# A nanobody against a winged helix-turn-helix protein

Target, a winged helix-turn-helix domain-containing protein from Eubacteriales: MRKKTIDTIPVLSESMKTILSSFSKSRSLPASLVKRSKIILLSSQGFSNQIVATKIGLHYNHVATWRNRFLQALPSLRDIESGTPDKLEEEIRLLLSDRKRSGASPTFTPEQIIRIIDLACKNPCDFGYEASHWSLSLLVTEIKKQGIADRISEKSVSRFLKMR

Starting nanobody (VHH): QLQLVESGGGLVQPGGSLRLSCEASGFTVRIANMAWYRQAPGKQRELVAFIYDDGEPLYADSVKGRFTISRDNAKNTVYLQMNSLRPEDTAIYYCAKVEFRGGKIMAGYWGKGTPVTVSS

The two are predicted to dock like this:
């Protein structure tokens, strides 16, 4: 059966595009950073991971890794852009740098995911809410309150619960 | 009508193994999210293992590396292989079908459970 894969498109602001374009053309930055910037730019144009890998001359898994890492960081980057835009370039540079700094990326462990699933199976009344059913927004609120995750989107919760 | 029947529980010594089975009827496990929960006397029910419809499993930290959830789509059955059992694993184990709509279990069907006792 054909793999159902629609590679998520990172939606970039004009500032992000400008920064990434500058990185992708740099002769002074590390080659890995230049290539990773090209991955994100091509991905934002709607190309699949497979096509991006072909265009850059990288392995498909390498492209997928950096596309997903950038996608997971996008909400944080948008917050930085709206609050402290002068720091946006450095944050993108750090994000696309070698893994020594990447431990700050917003990833969710299997342990976090099973705790979210368990929470969703419980009654909101047990947590002091007057609602009889969870909404995604209420779940996100309680996930943060319980310390399961510091930041999490409704879309992530919906994905972990396989909601329609 | 949906039905879940758990079996395979019993008395076992610490370090022993058991395999729990959950036979489903009224729906197809291949396209469902399925889970094993357990409840010890005087304690809240605990999610132990979960399997997505695509077969990806998740485990509570307390059982990770010792328990394995799996399914046999031809038999419409979900399994929980429990190895290296400890007295703390003593509980009634329940199979569940898990479905979320609006943050709620819409069809959280539970079996009667199968008791597991781990004791010397």

The site included a target helix bearing Pro110, Glu111, Ile113, Ile114, Ile117, Asp118, Ala120 and Cys121, a loop around His133, and the C-terminal stretch from Phe160 onward. The starting binder covered the helix with Leu47, Phe50 and Leu58, met the C-terminal stretch with Tyr52, Asp53 and Asp54 of CDR2, and contributed Phe100 and Lys104 from CDR3.

All structures were computed rather than measured, so every effect on binding described here is a prediction. Numbering is sequential along each chain and follows no antibody scheme. Each design was made from and compared with the reference, the best design up to that point.

## CDR2 and CDR3 around the target's C terminus

The first design combined tyrosine 52 to threonine, aspartate 54 to glycine and glycine 103 to asparagine, and it came out far behind the starting nanobody in the prediction. Tyr52 had hydrogen-bonded to the backbone of target Phe160 and rested against target Lys162, with which Asp54 formed a salt bridge. Gly103 had only grazed the target. The variant could not be placed with confidence, so its contacts were unknown. Losing both a ring and a charge from CDR2 was a plausible cause, although the substitutions were not separated.

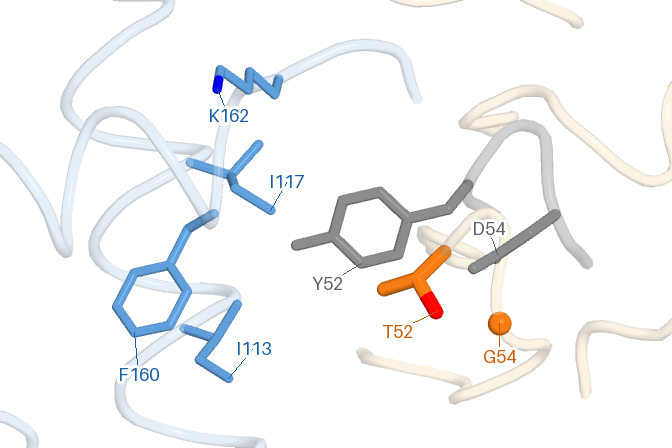
Tyrosine 52 to threonine and aspartate 54 to glycine near target Phe160 and Lys162, with old side chains in gray, new ones in orange and target residues in blue. Only one of the repeated predictions is pictured each time, with dashes for its possible hydrogen bonds; the text goes by what most predictions agree on, which may be fewer bonds.

Aspartate 53 to proline, valine 98 to isoleucine and isoleucine 105 to alanine together came out ahead, and this design became the reference. Position 53 traded a salt bridge with target Lys162 for packing against target Arg164. In CDR3, where both old residues had only brushed target Cys121, Ile98 now lay against it and Ala105 met target Ala120.

The pose also shifted. Binder Tyr52 moved from Lys162 to Arg164, Asp54 gained packing and a backbone-to-backbone hydrogen bond with that arginine, and Phe100 left target Ala120 and Met163. A stiffer CDR2 and redistributed bulk in CDR3 may have seated the binder better, but no single substitution could take the credit.

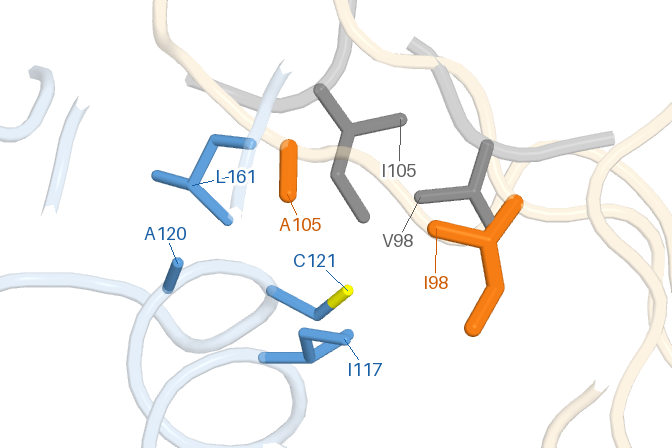
Isoleucine 105 to alanine and valine 98 to isoleucine, with target Ile117, Ala120, Cys121 and Leu161.

With tyrosine 52 to glycine, aspartate 54 to leucine and tyrosine 59 to leucine, the next design fell far behind in the prediction. No reliable pose emerged. Tyr59 had been marginal to the interface, whereas Tyr52 and Asp54 had both held target Arg164, the aspartate partly through a salt bridge. Glycine offers no side chain for packing and leucine cannot pair with a charge, which probably undermined that arrangement.

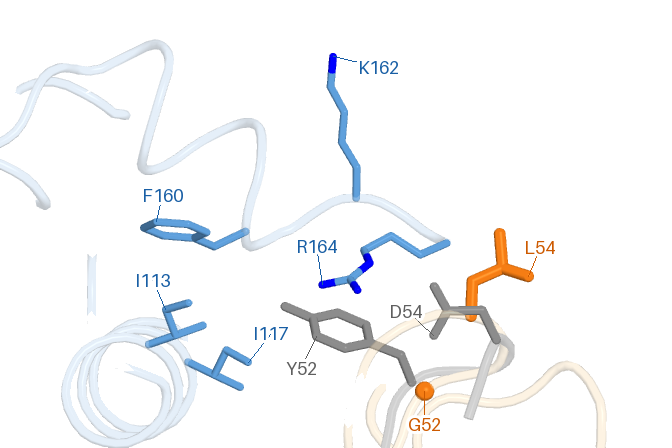
Tyrosine 52 to glycine and aspartate 54 to leucine, laid onto the reference pose beside target Phe160, Lys162 and Arg164.

Tyrosine 52 to arginine, lysine 104 to arginine and alanine 105 to leucine came out far behind as a set. In the reference, these positions had met the target at Phe160 and Arg164, at His133 and at Ala120, respectively. The variant's placement was too uncertain to read new contacts from. A positive charge beside target Arg164 or renewed bulk beside target Ala120 could have contributed.

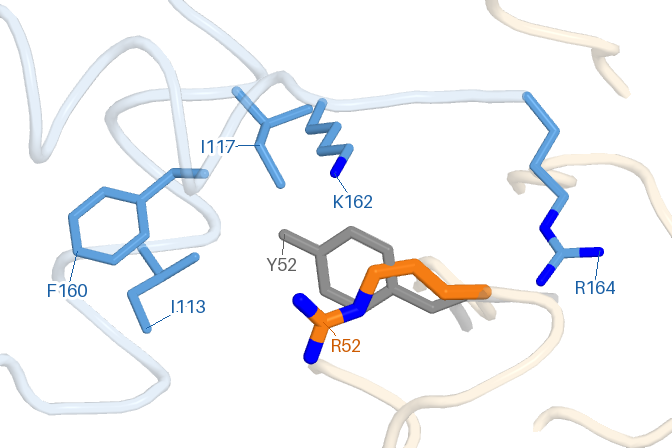
Tyrosine 52 to arginine, shown with target Phe160, Lys162 and Arg164.

## CDR3 beside target His133 and Cys121

On its own, lysine 104 to arginine came out about level in the prediction and was not kept. The arginine preserved the packing against target His133 and added a hydrogen bond to it, while binder Pro53 moved from target Arg164 to Met163. The added bond thus brought no clear net gain. The result also suggested that Arg104 alone had not caused the preceding setback.

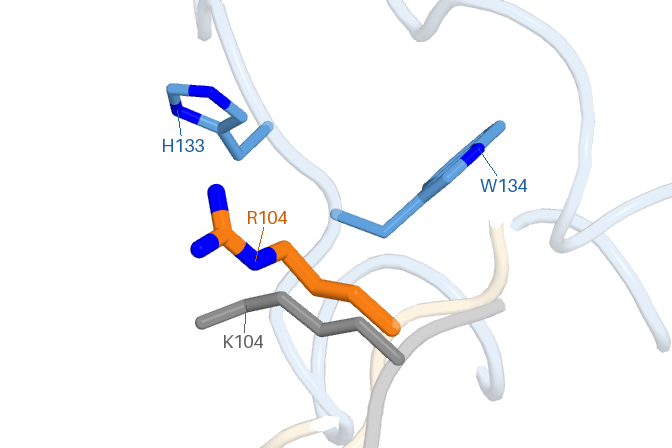
Lysine 104 to arginine beside target His133 and Trp134.

The prediction put a design carrying leucine 58 to phenylalanine, lysine 104 to alanine and methionine 106 to tyrosine far behind. Leu58 had nestled among target Pro110, Ile113 and Ile114, Lys104 had lain along target His133, and Met106 had scarcely reached target Cys121. Alanine is probably too short to replace the lysine's contact, and either new ring might have been hard to accommodate. Without a trustworthy pose, the cause stayed open.

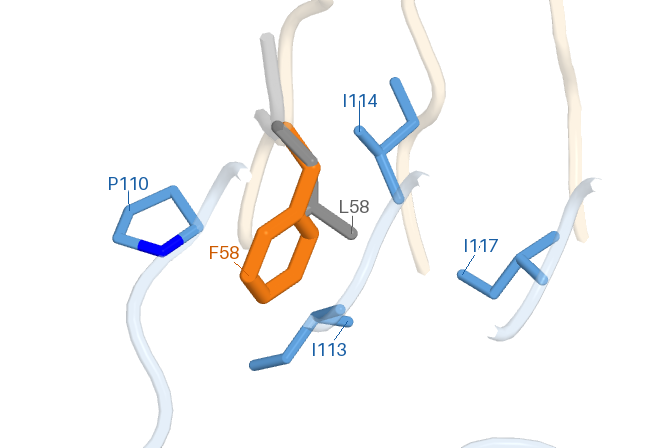
Leucine 58 to phenylalanine, with target Pro110, Ile113, Ile114 and Ile117.

Pairing lysine 104 to arginine with methionine 106 to glutamine brought the design out ahead, and both substitutions were carried forward. Arg104 again packed against target His133 and hydrogen-bonded to it. Gln106, like the methionine, made only glancing contact with target Cys121. Since the arginine alone had been neutral, the gain appeared to depend on the glutamine, by itself or in combination. A polar side chain may suit this peripheral position, but the contacts did not explain the improvement.

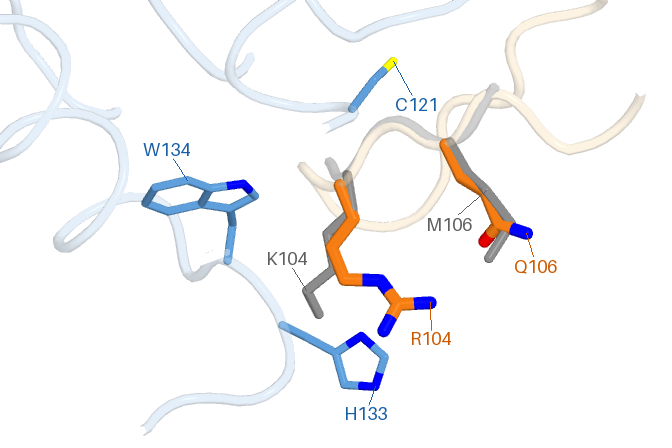
Lysine 104 to arginine and methionine 106 to glutamine, with target Cys121, His133 and Trp134.

Alanine 107 to valine came out ahead in the prediction and joined the reference. The alanine had hardly reached target Cys121, whereas valine packed against it. Cysteine is a small, fairly nonpolar partner, and the compact branched side chain probably filled a gap beside it.

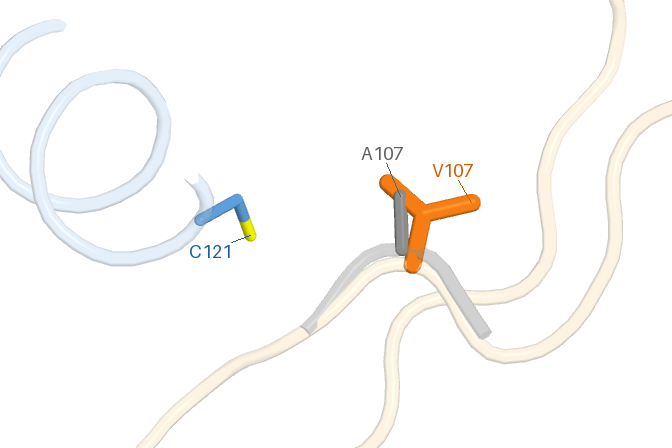
Alanine 107 to valine beside target Cys121.

At the same position, valine 107 to phenylalanine landed far behind. The ring still lay against target Cys121, and binder Ala105 gained contact there too. Over in CDR2, however, Pro53 and Asp54 lost their packing with target Arg164, and Asp54 lost its backbone hydrogen bond to it. The larger side chain seemed to have nudged the binder out of position. Taken together, alanine, valine and phenylalanine suggested a space suited to an intermediate size.

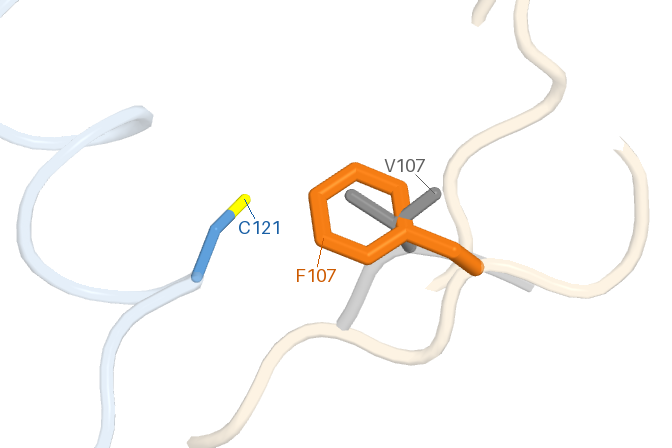
Valine 107 to phenylalanine beside target Cys121.

## The target's helix face and neighboring tail

A design with tyrosine 52 to glutamate, proline 53 to lysine and leucine 58 to aspartate came out far behind in the prediction. It had no dependable pose, so only the old contacts offered clues. Aspartate would bring a charge to the nonpolar patch at target Pro110, Ile113 and Ile114, and lysine would face a like charge in target Arg164. Glutamate would lack both the ring and the hydroxyl that Tyr52 had presented to the target's tail.

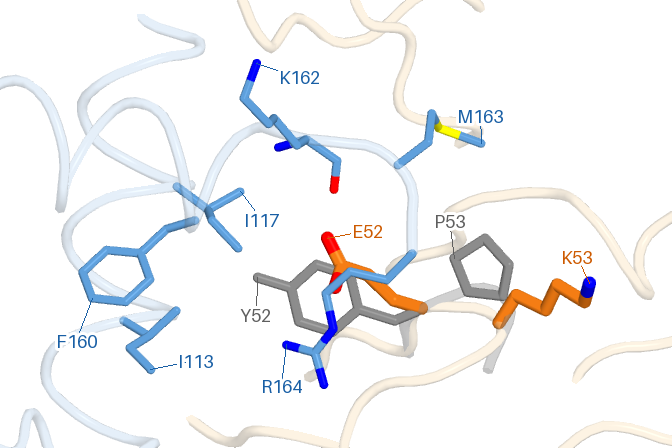
Tyrosine 52 to glutamate and proline 53 to lysine, laid onto the reference pose near target Phe160, Lys162, Met163 and Arg164.

In CDR1, isoleucine 31 to arginine left the prediction essentially unchanged, and the reference kept its isoleucine. Both side chains only skimmed target Met163, which probably explains why so large a change in chemistry mattered so little.

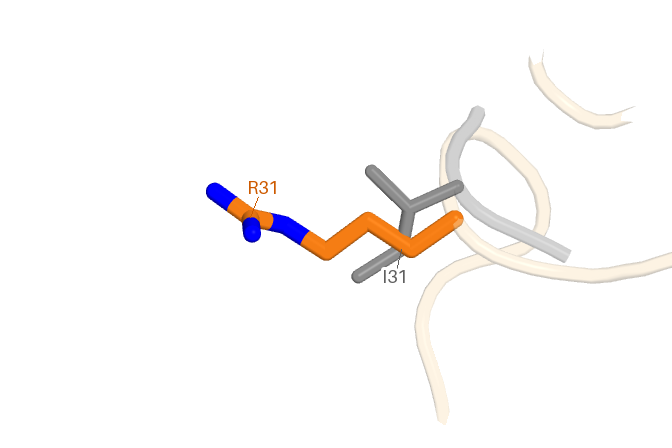
Isoleucine 31 to arginine, with no target residue near enough to be drawn.

Phenylalanine 50 to asparagine put the design far behind. The ring had covered target Ile114 and Ile117, which the smaller, polar asparagine hardly reached. Binder Lys64 also lost its packing and salt bridge with target Glu111. As a lone substitution, this was good evidence that the helix's isoleucines favor a sizable nonpolar partner, whose removal can disturb contacts farther along the helix.

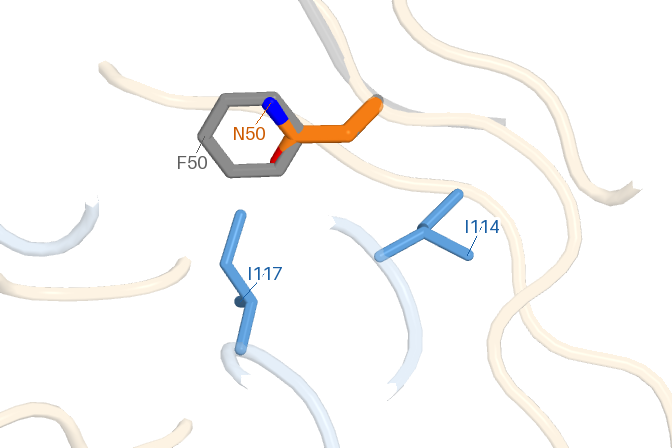
Phenylalanine 50 to asparagine at target Ile114 and Ile117, with the old binder laid onto the new pose.

Leucine 58 to phenylalanine, glycine 103 to isoleucine and glutamine 106 to aspartate together came out far behind in the prediction. Phe58 kept the leucine's target partners, Pro110, Ile113 and Ile114. Ile103 packed against target Ser135 and Leu136, where glycine had made little contact, and Asp106 stayed at the fringe of target Cys121. Meanwhile, binder Leu47 lost target Ile117, and binder Lys64 lost its packing and salt bridge with target Glu111. Added bulk may have eased the framework off the helix, though the responsible substitution could not be identified.

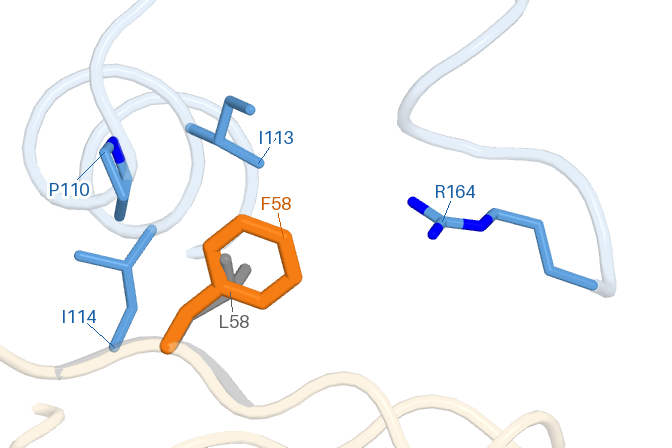
Leucine 58 to phenylalanine near target Pro110, Ile113, Ile114 and Arg164, with the old binder laid onto the new pose.

## CDR contacts at target Trp134, Phe160 and Cys121

Arginine 104 to histidine finished about even with the reference and was not adopted. Packing against target His133 gave way to a hydrogen bond with the backbone of target Trp134. Lysine, arginine and histidine had now behaved similarly, suggesting that this target loop accepts several polar partners.

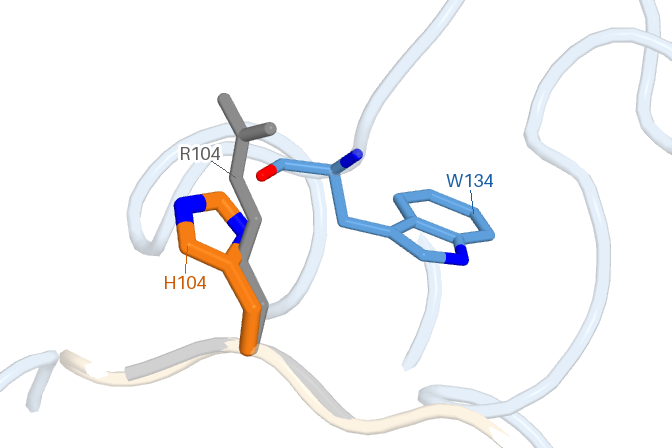
Arginine 104 to histidine at target Trp134, with the old binder laid onto the new pose.

The combination of isoleucine 31 to lysine and tyrosine 52 to phenylalanine came out behind in the prediction. Position 31 remained in faint contact with target Met163. Phe52 still packed against target Arg164 but, lacking a hydroxyl, lost the hydrogen bond to the backbone of target Phe160. Because position 31 had already tolerated arginine, the missing hydroxyl was the likelier cause, although it was not tested alone.

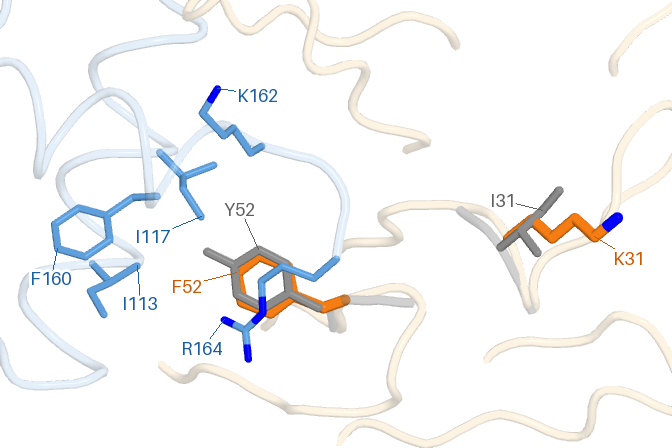
Tyrosine 52 to phenylalanine and isoleucine 31 to lysine, with target Phe160, Lys162 and Arg164.

Isoleucine 98 to valine, a return to the starting residue, came out roughly level, so Ile98 stayed. The shorter side chain gave up most of its contact with target Cys121 at no clear cost. That contact appeared dispensable, at least with binder Val107 packing against the same cysteine.

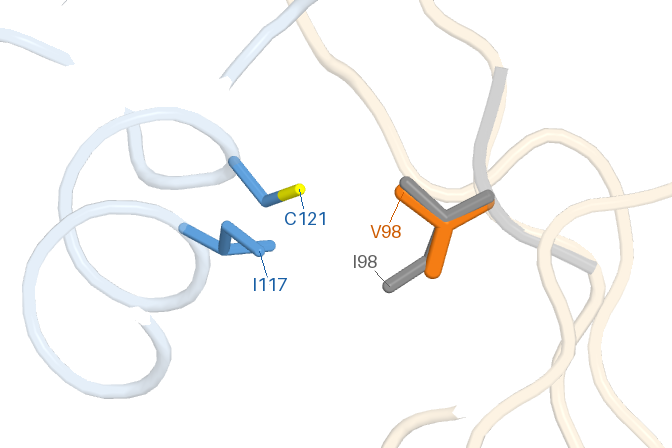
Isoleucine 98 to valine beside target Ile117 and Cys121.

Made alone, tyrosine 52 to arginine came out far behind in the prediction. The arginine hydrogen-bonded to the backbones of target Phe160 and Lys162, and binder Asn33, Leu47 and Asp61 gained hydrogen bonds to target Met163, Asp118 and Glu111, respectively. However, target Arg164 lost its packing with positions 52 and 53, as well as its backbone hydrogen bond and salt bridge with Asp54. The new positive charge may have displaced that arginine, a loss the added hydrogen bonds apparently could not offset.

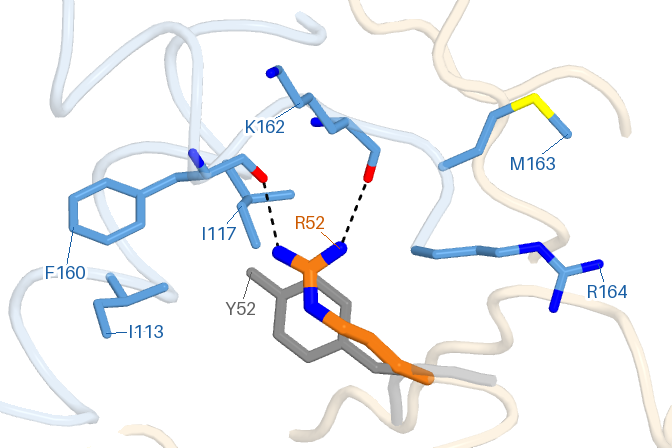
Tyrosine 52 to arginine, with target Phe160, Lys162, Met163 and Arg164.

## The whole interface

The best design came out far ahead of the start in the prediction, with a confidently modeled interface. It carried aspartate 53 to proline, valine 98 to isoleucine, lysine 104 to arginine, isoleucine 105 to alanine, methionine 106 to glutamine and alanine 107 to valine.

Final sequence: QLQLVESGGGLVQPGGSLRLSCEASGFTVRIANMAWYRQAPGKQRELVAFIYPDGEPLYADSVKGRFTISRDNAKNTVYLQMNSLRPEDTAIYYCAKIEFRGGRAQVGYWGKGTPVTVSS

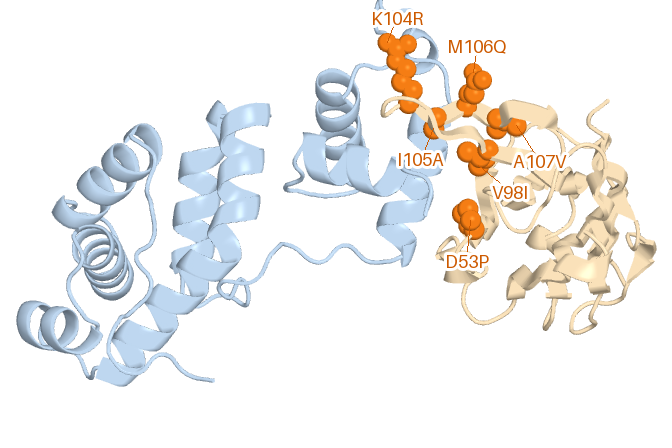
The final complex, with the target in pale blue, the binder in pale orange and side chains that differ from the start as orange spheres.

The predictions favored nonpolar cover for the target's helix, most clearly from binder Phe50 over target Ile114 and Ile117. Leu47 and Leu58 flanked it, and Lys64 paired with target Glu111. At the target's tail they favored Tyr52, whose ring met Arg164 while its hydroxyl reached the Phe160 backbone. Binder Pro53 and the acidic Asp54 and Glu56 also surrounded that arginine, though none was tested singly.

In CDR3, the favored design set compact nonpolar residues, Ala105 and Val107, against target Ala120 and Cys121, with Phe100 on target Ile117, Leu161 and Lys162. Glutamine was preferred to methionine at 106, while positions 31, 98 and 104 allowed some variation. The predictions argued against a small polar residue at 50, replacement of Tyr52, a bulky ring at 107, and new contacts gained at the expense of those with target Arg164 or the helix.